Stepwise redesign of a nanobody against a bacterial DUF5615 domain-containing protein

Target, a bacterial DUF5615 domain-containing protein: MQFLLDSCISSFAVRDLRSANYNALWIPEGGEDPGDEVIMRRALDENLILVTADKDFGELIFIYNKPHPAIIRLVDIPAKDQGKILLRLIEKHKDILEKKVIITVDRYRVRIRINE

Starting nanobody: QVQLVESGGGLVQAGGSLRLSCAASGATSDNPAMTWFRQAPGKEREFVAAVILSVDLTTYLPSVKGRFTISRDNAKNTVYLQMSSLKPEDTAVYYCGGSKGGDVRNPEDIFYWGQGTQVTVSS

Co-folded model of the target and the binder:
Amino acid sequence: MQFLLDSCISSFAVRDLRSANYNALWIPEGGEDPGDEVIMRRALDENLILVTADKDFGELIFIYNKPHPAIIRLVDIPAKDQGKILLRLIEKHKDILEKKVIITVDRYRVRIRINE
Amino acid sequence: QVQLVESGGGLVQAGGSLRLSCAASGATSDNPAMTWFRQAPGKEREFVAAVILSVDLTTYLPSVKGRFTISRDNAKNTVYLQMSSLKPEDTAVYYCGGSKGGDVRNPEDIFYWGQGTQVTVSS
Repeated sequence: MQFLLDSCISSFAVRDLRSANYNALWIPEGGEDPGDEVIMRRALDENLILVTADKDFGELIFIYNKPHPAIIRLVDIPAKDQGKILLRLIEKHKDILEKKVIITVDRYRVRIRINE
Repeated sequence: QVQLVESGGGLVQAGGSLRLSCAASGATSDNPAMTWFRQAPGKEREFVAAVILSVDLTTYLPSVKGRFTISRDNAKNTVYLQMSSLKPEDTAVYYCGGSKGGDVRNPEDIFYWGQGTQVTVSS
């Protein structure tokens, strides 16, 4: 499985994923941020798991019921903790990350939504 | 059924320390968070600290942050609350709770409660 990390995800998280031998693509390494819709389409077309800290991605998916990749949303998580949390989520939920899942983590809960 | 047993409460002078334990038994494999609440006489239960087990993420009531530390021992199915720099306003019955994915700060999202352990901080 491969990951696409948007510009809101820290370089610490990118390093942590790559050090654990995961394929992690990071939007800032590709130049200018192409915007949310382009990022979503790339993740869908290339079967990448999208990792974002952006609260607004939910609007594209939940309100408009648009097709989406598997998504991990890290809401209000400190940059230094993002990589550790990602690695634990991947280990725990590897089986469901191959589905249309949205995992949202904030400081108070982990929410999992499977859209089929 | 999940059973939670708190221990470690007692009487301590202000500035002192206590370590509370919450031992869990039964079917706990799908319990996503463990939390500590407290209840002083005449007050509602107040969130103190939690650990979200799946991501090892800890959260604290602001007034205890830096003084209290939640930790866990997975081999013993036990969660600890290390309390330091205790103040008289920390006096309460402390409850351990288990959450199944709701907001750890909301007592209505806590499915399992222990019986509580008394902490009394004298001035």

The site combined a helical patch of the target (Ile85, Arg88, Leu89, Lys92) with a loop (Arg107, Tyr108) and the strand that follows it (Arg109, Val110), placing hydrophobic side chains among basic ones. The nanobody's CDR2 spanned these elements, while its CDR3 met target Tyr108 and Arg109. Residues are numbered sequentially along each chain, not by an antibody scheme. All structures and outcomes here came from computed predictions rather than measurements.

In the first step, the V55P+D103N variant's predicted interaction lost strength against the starting design. Binder Val55 had nestled against target Ile85, Leu89 and Val110, and binder Asp103 had formed a salt bridge with target Arg109. The variant could not be placed reliably, and either the rigid proline or the lost charge could have been responsible.

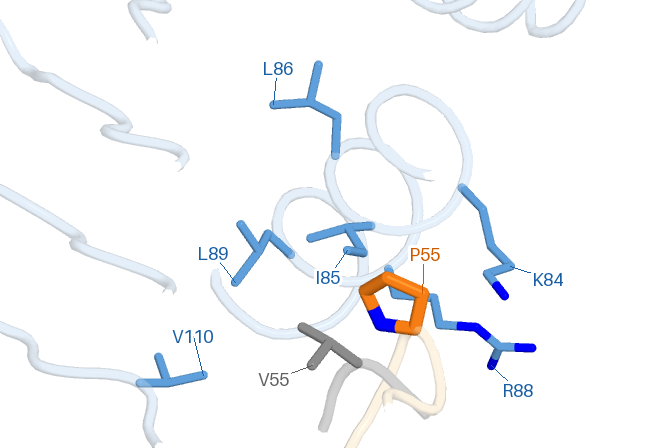
V55P is overlaid on the earlier pose near target Ile85, Leu89 and Val110, with the old side chain gray, the new one orange and target residues blue. Here and below, any dashes link polar atoms that lie close in one sampled model; the text goes by what most predictions agree on, which may be fewer bonds.

V55Q made for a worse predicted binder, with no dependable bound arrangement. In this pose, the hydrophobic patch around target Ile85 and Leu89 probably suited a compact valine better than a longer, polar glutamine.

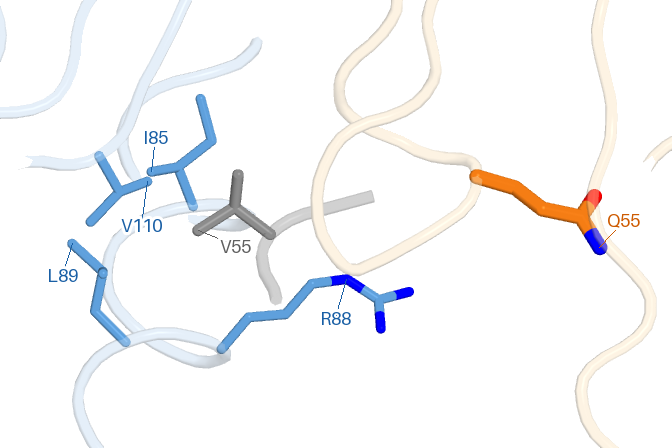
V55Q is overlaid on the earlier pose beside target Ile85, Arg88, Leu89 and Val110.

Under D103L, the computed affinity moved downward, and the binder's position became uncertain. Leucine is close to aspartate in size but cannot pair with target Arg109, which suggested that charge mattered here.

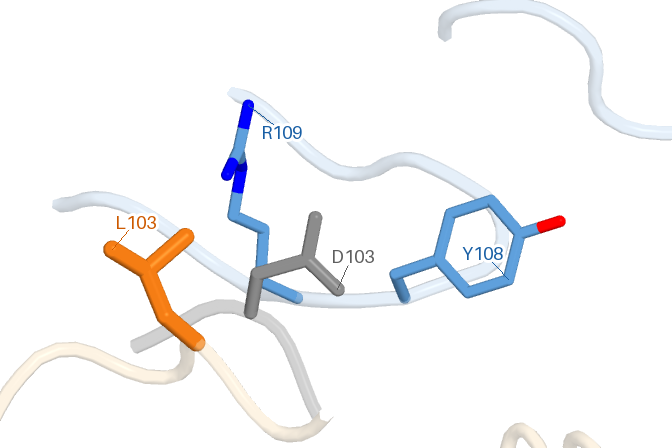
D103L is shown with target Tyr108 and Arg109.

With D103S, the modelled complex seemed more loosely bound and had no well-defined geometry. Serine is polar but neutral, so hydrogen-bonding ability alone apparently could not replace the carboxylate facing target Arg109.

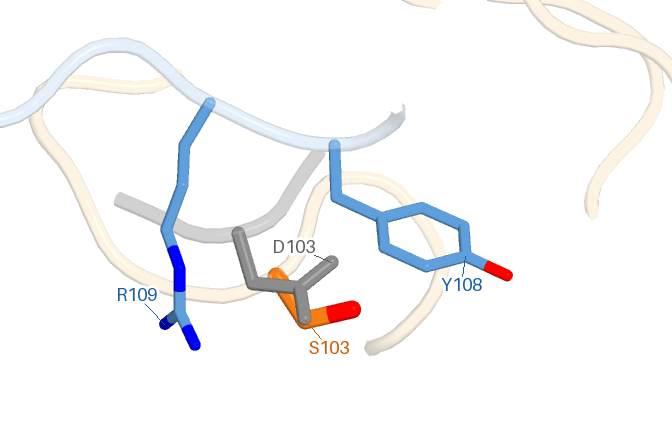
D103S is shown beside target Tyr108 and Arg109.

The S54P+D56S+T59S+V104I variant's predicted hold was looser than that of the starting design, still the best design so far. Binder Ser54 had rested against target Lys92, and binder Asp56 had made a salt bridge with target Arg88. Binder Thr59 and Val104 had hydrogen-bonded to the target backbone at Arg107 and Tyr108, respectively. With no trustworthy structure of the variant, the loss could not be traced to one swap.

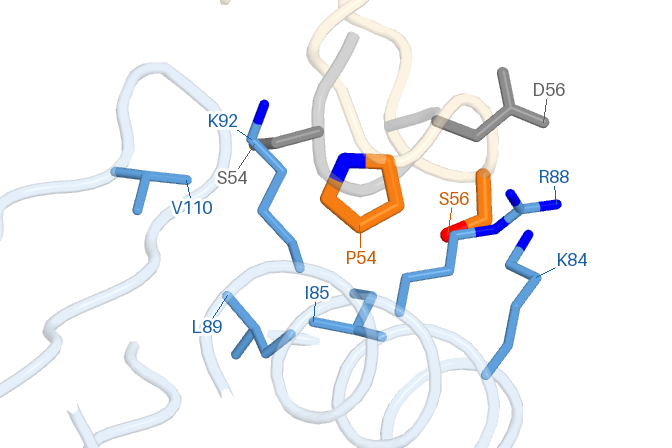
S54P and D56S are overlaid on the earlier pose near target Arg88, Leu89 and Lys92.

I52L was an upgrade to predicted binding and was carried forward. This CDR2 residue lay against target Tyr108 and Arg109 both before and after, so the contacts did not explain the gain. Leucine branches farther from the backbone and may simply have fitted the same surface more comfortably.

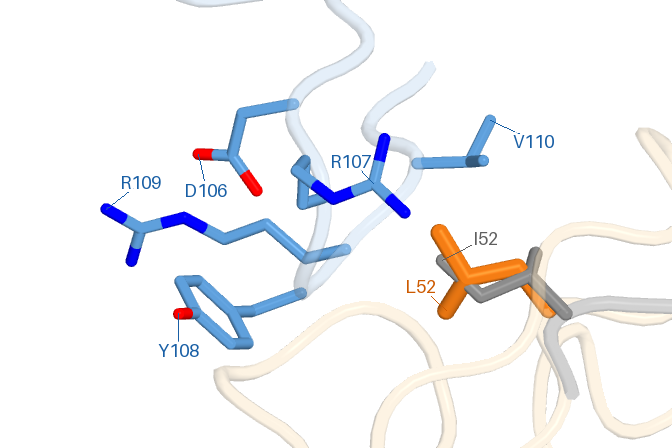
I52L is shown with the target segment from Asp106 to Val110.

The D103N+V104L variant's predicted interaction lost much of its strength against the best design so far, and no clear binding mode remained. Binder Asp103 had by then only grazed target Tyr108 and Arg109, whereas binder Val104 had leaned on that tyrosine and shared a backbone hydrogen bond with it. Removing the charge or enlarging the valine might have disturbed this pairing.

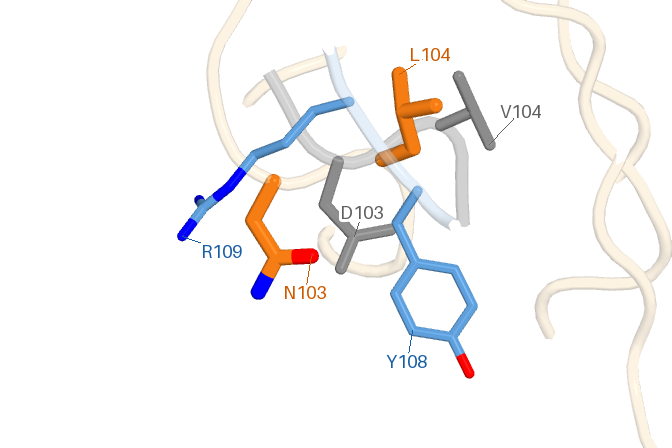
V104L and D103N are shown near target Tyr108 and Arg109.

R105Y made for a far worse predicted binder. Binder Arg105, in CDR3, had lain against the ring of target Tyr108. Although two tyrosines can stack in principle, the variant could not be positioned with confidence, so the flexible arginine may have been the better match for that ring.

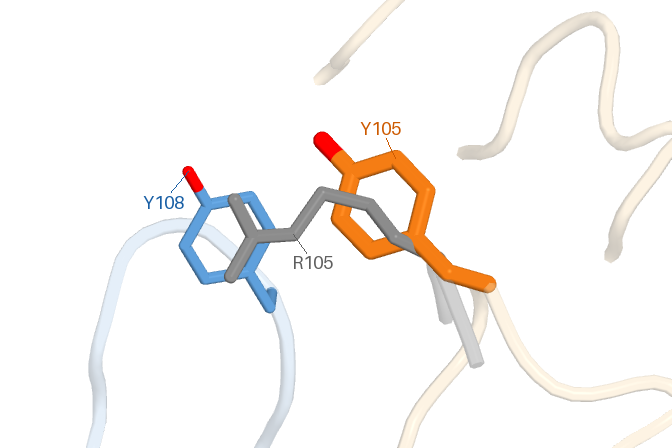
R105Y is shown next to target Tyr108.

Under G101D, the computed affinity moved upward, and the swap was kept. Binder Gly101 had only brushed the target strand from Arg109 to Arg111, whereas the aspartate settled against target Arg111. An acidic side chain plausibly suited this basic neighbor, which glycine had no side chain to engage.

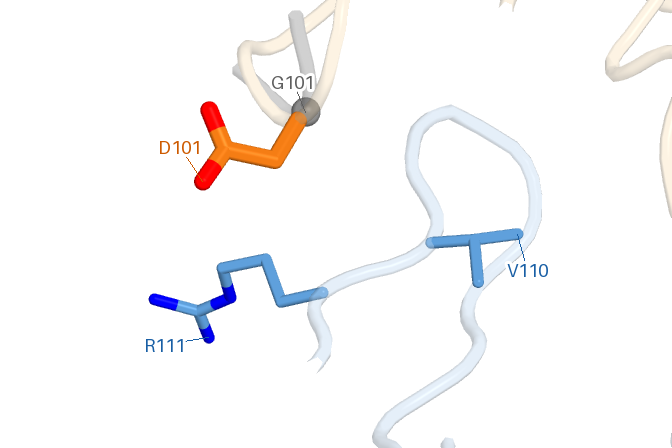
G101D is shown with target Val110 and Arg111.

With S54I, the modelled complex seemed about as tightly bound, and the swap was not kept. Isoleucine met target Lys92 as serine had, while binder Leu57 lost its contact with target Ile85. Any benefit of the larger side chain may have been offset by that loss.

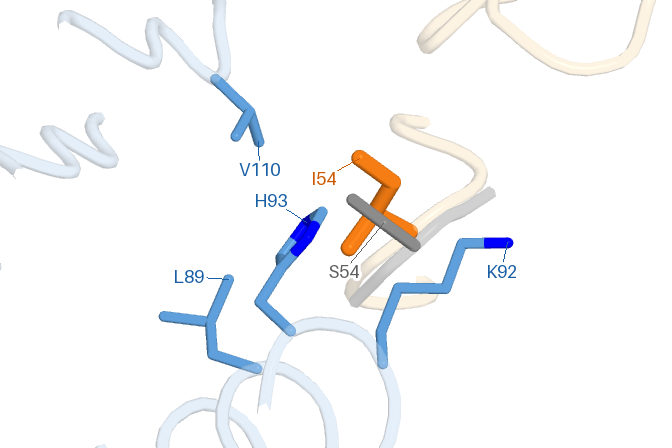
S54I is shown among target Leu89, Lys92, His93 and Val110.

Judged against the best design so far, the D30N+S54K+L57I+D101E variant's predicted hold was far looser, and its placement was unresolved. Binder Asp30 and Ser54 had been near target Lys92, binder Leu57 against target Ile85 and Arg107, and binder Asp101 against target Arg111. Repulsion between the new lysine and target Lys92 was one possible cause, but the step did not isolate it.

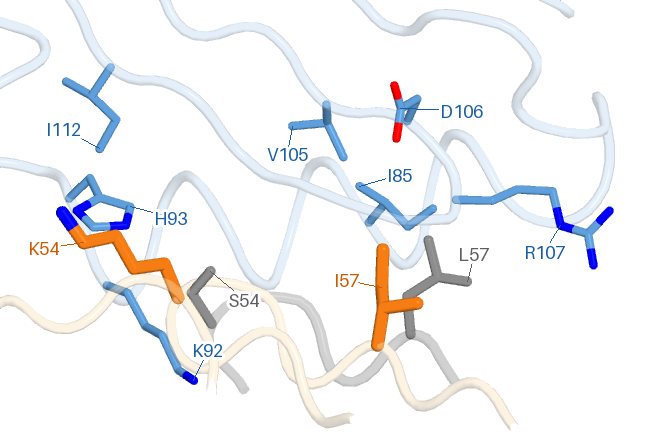
L57I and S54K are shown with target Ile85, Lys92 and Arg107.

P32N+S54I+V55Q+N106K was an upgrade to predicted binding, and all four swaps were carried forward. The binder shifted on the target. In CDR1, Asn32 hydrogen-bonded to target His93 and touched target Val110, where proline had made no lasting contact. Binder Ile54 lay among target Arg88, Leu89, Lys92 and Val110, with its backbone hydrogen-bonded to the arginine. Binder Gln55 left valine's former patch, met target Val105 and hydrogen-bonded to the target backbone at Asp106 and Arg109. Binder position 106 had no persistent contact before or after.

Elsewhere, the backbones of binder Ser29 and Asn31 gained hydrogen bonds to target Lys92, and binder Asp101 bonded to the backbone of target Ile112. In exchange, binder Leu52, Leu57 and Thr59 lost their respective contacts with target Arg109, Ile85 and Arg107. Because S54I alone had been neutral and V55Q alone unfavorable in earlier designs, their fit here probably depended on the new pose.

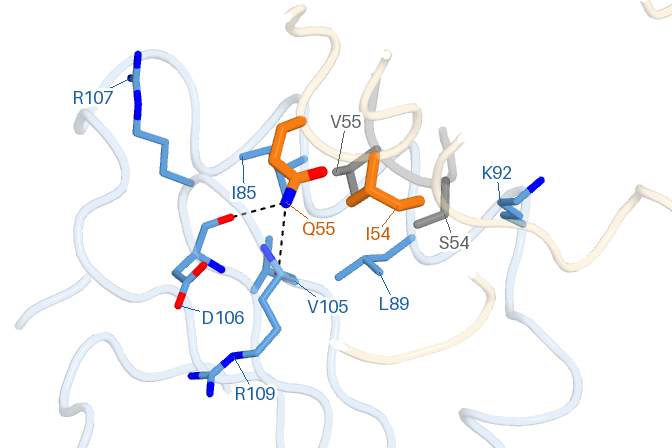
V55Q and S54I are shown with target Leu89, Lys92, Val105, Asp106 and Arg109.

The D30N variant's predicted interaction roughly kept the strength of the best design so far, which stayed unchanged. Both side chains only skimmed target Lys92 and His93, so the charge at this peripheral CDR1 position appeared to matter little.

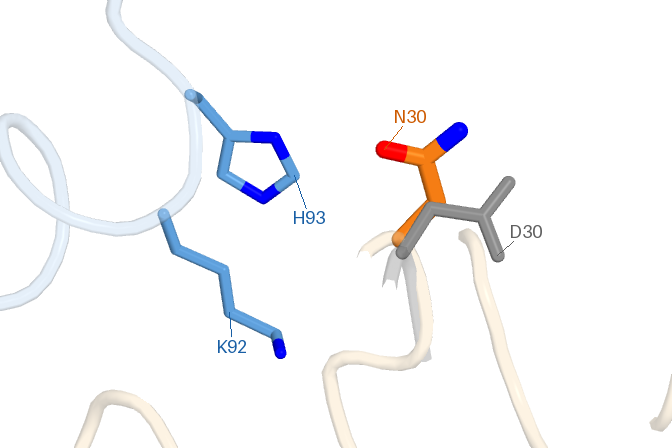
D30N is shown near target Lys92 and His93.

N31L made for a better predicted binder and was retained. This CDR1 residue's hydrogen bond to target Lys92 came from its backbone and survived the swap. A salt bridge also appeared between binder Asp109 and target Arg111, hinting at an indirect effect on the loops, since leucine itself gained no contact.

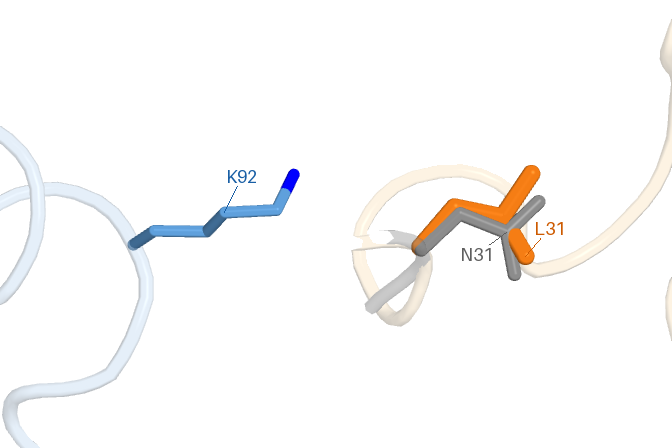
N31L is shown beside target Lys92.

Under L57E+S99I, the computed affinity moved upward, and both swaps were kept. Binder Leu57 had been only marginally in touch with target Arg107, and the glutamate sat near target Asp81, normally an unfavorable pairing of like charges. Binder position 99 made no stable target contact as either residue, although nearby Asp101 now also pressed against target Ile112. Isoleucine may have helped shape CDR3, but the contacts did not show which swap was useful.

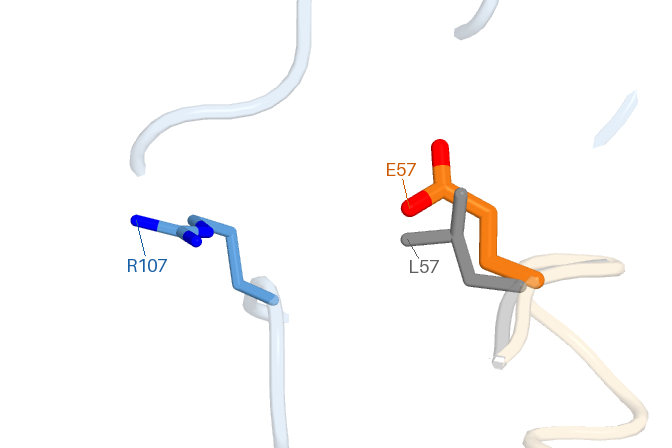
L57E is shown with target Arg107.

With D101G, the modelled complex seemed more loosely bound. Binder Asp101 had by then lain against target Arg111 and Ile112, forming a salt bridge with the former and a hydrogen bond to the backbone of the latter. Glycine retained only a faint contact with target Val110, and the bridge from binder Asp109 to target Arg111 also vanished. This reversal supported a role for the aspartate in the shifted pose as well, and it stayed in the design.

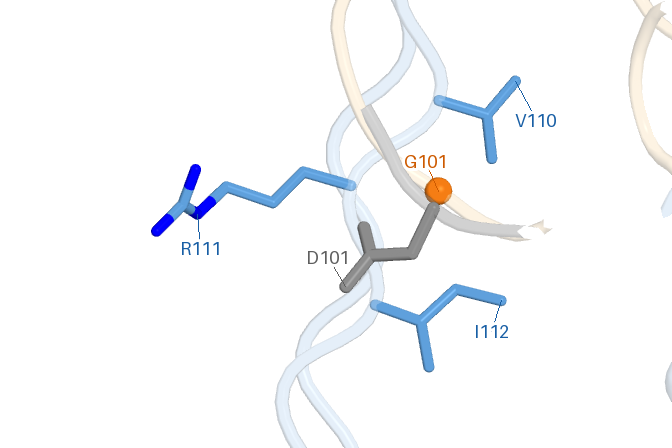
D101G is shown with target Val110, Arg111 and Ile112.

Judged against the best design so far, the D103F variant's predicted hold was far looser. Binder Asp103 had rested against target Arg109, and phenylalanine reached both that residue and target Tyr108. Wider contact thus did not make up for the change, consistent with a preference for a small acidic residue beside this basic strand.

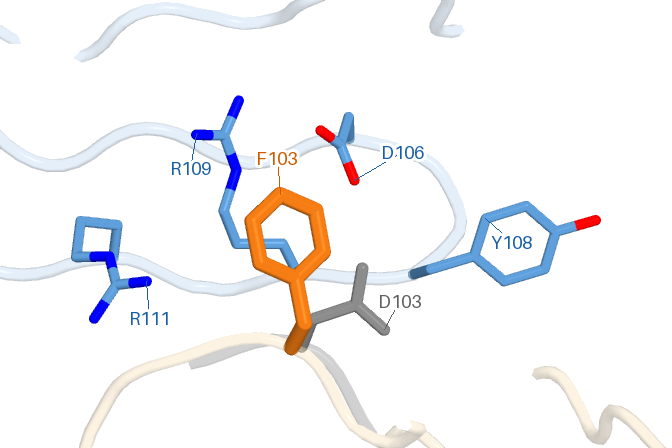
D103F is shown among target Asp106, Tyr108, Arg109 and Arg111.

G102P+D109Y was a large downgrade to predicted binding and yielded no credible bound structure. Binder Gly102 had shared a backbone hydrogen bond with target Val110, and binder Asp109 had paired with target Arg111. Proline restricts the backbone and lacks an amide hydrogen, while tyrosine lacks the negative charge, so either swap could have detached CDR3 from the strand.

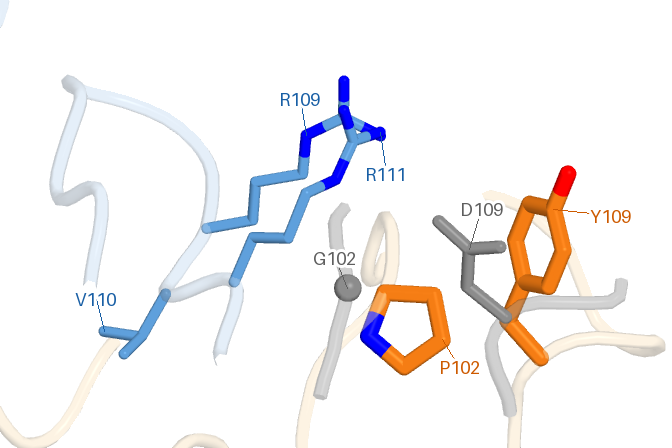
G102P and D109Y are shown with target Arg109, Val110 and Arg111.

The best design overall emerged from the L57E+S99I step and carried N31L+P32N+I52L+S54I+V55Q+L57E+S99I+G101D+N106K. It was predicted to bind far better than the starting design, and its interface was modelled with confidence.

Final nanobody: QVQLVESGGGLVQAGGSLRLSCAASGATSDLNAMTWFRQAPGKEREFVAAVLLIQDETTYLPSVKGRFTISRDNAKNTVYLQMSSLKPEDTAVYYCGGIKDGDVRKPEDIFYWGQGTQVTVSS

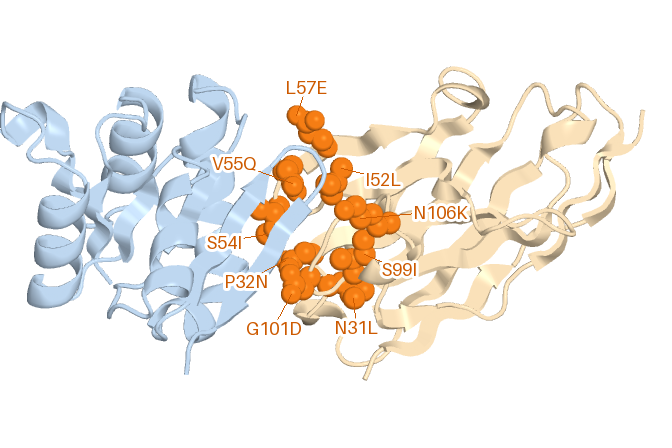
The whole final complex is shown with the target pale blue, the binder pale orange and the side chains that differ from the start as orange spheres.

Overall, the predictions favored an acidic CDR3 laid along the target's basic strand, with binder Asp101 and Asp109 at target Arg111 and binder Asp103 at target Arg109. Binder Gly102 and Val104 supplied backbone pairing, while binder Leu52 and Arg105 covered target Tyr108. In the final pose, the favored binder combined a hydrogen-bonding Asn32 at target His93, a hydrophobic Ile54 against target Leu89 and Val110, and a polar Gln55 reaching the target backbone, although these were supported only as a group. The CDR1 backbone held target Lys92, with leucine preferred to asparagine at binder position 31. The predictions argued against removing the acid at binder position 101 or 103 and against tyrosine at binder position 105. Prolines at binder positions 54, 55 and 102 also looked best avoided, though each was tried only alongside other swaps.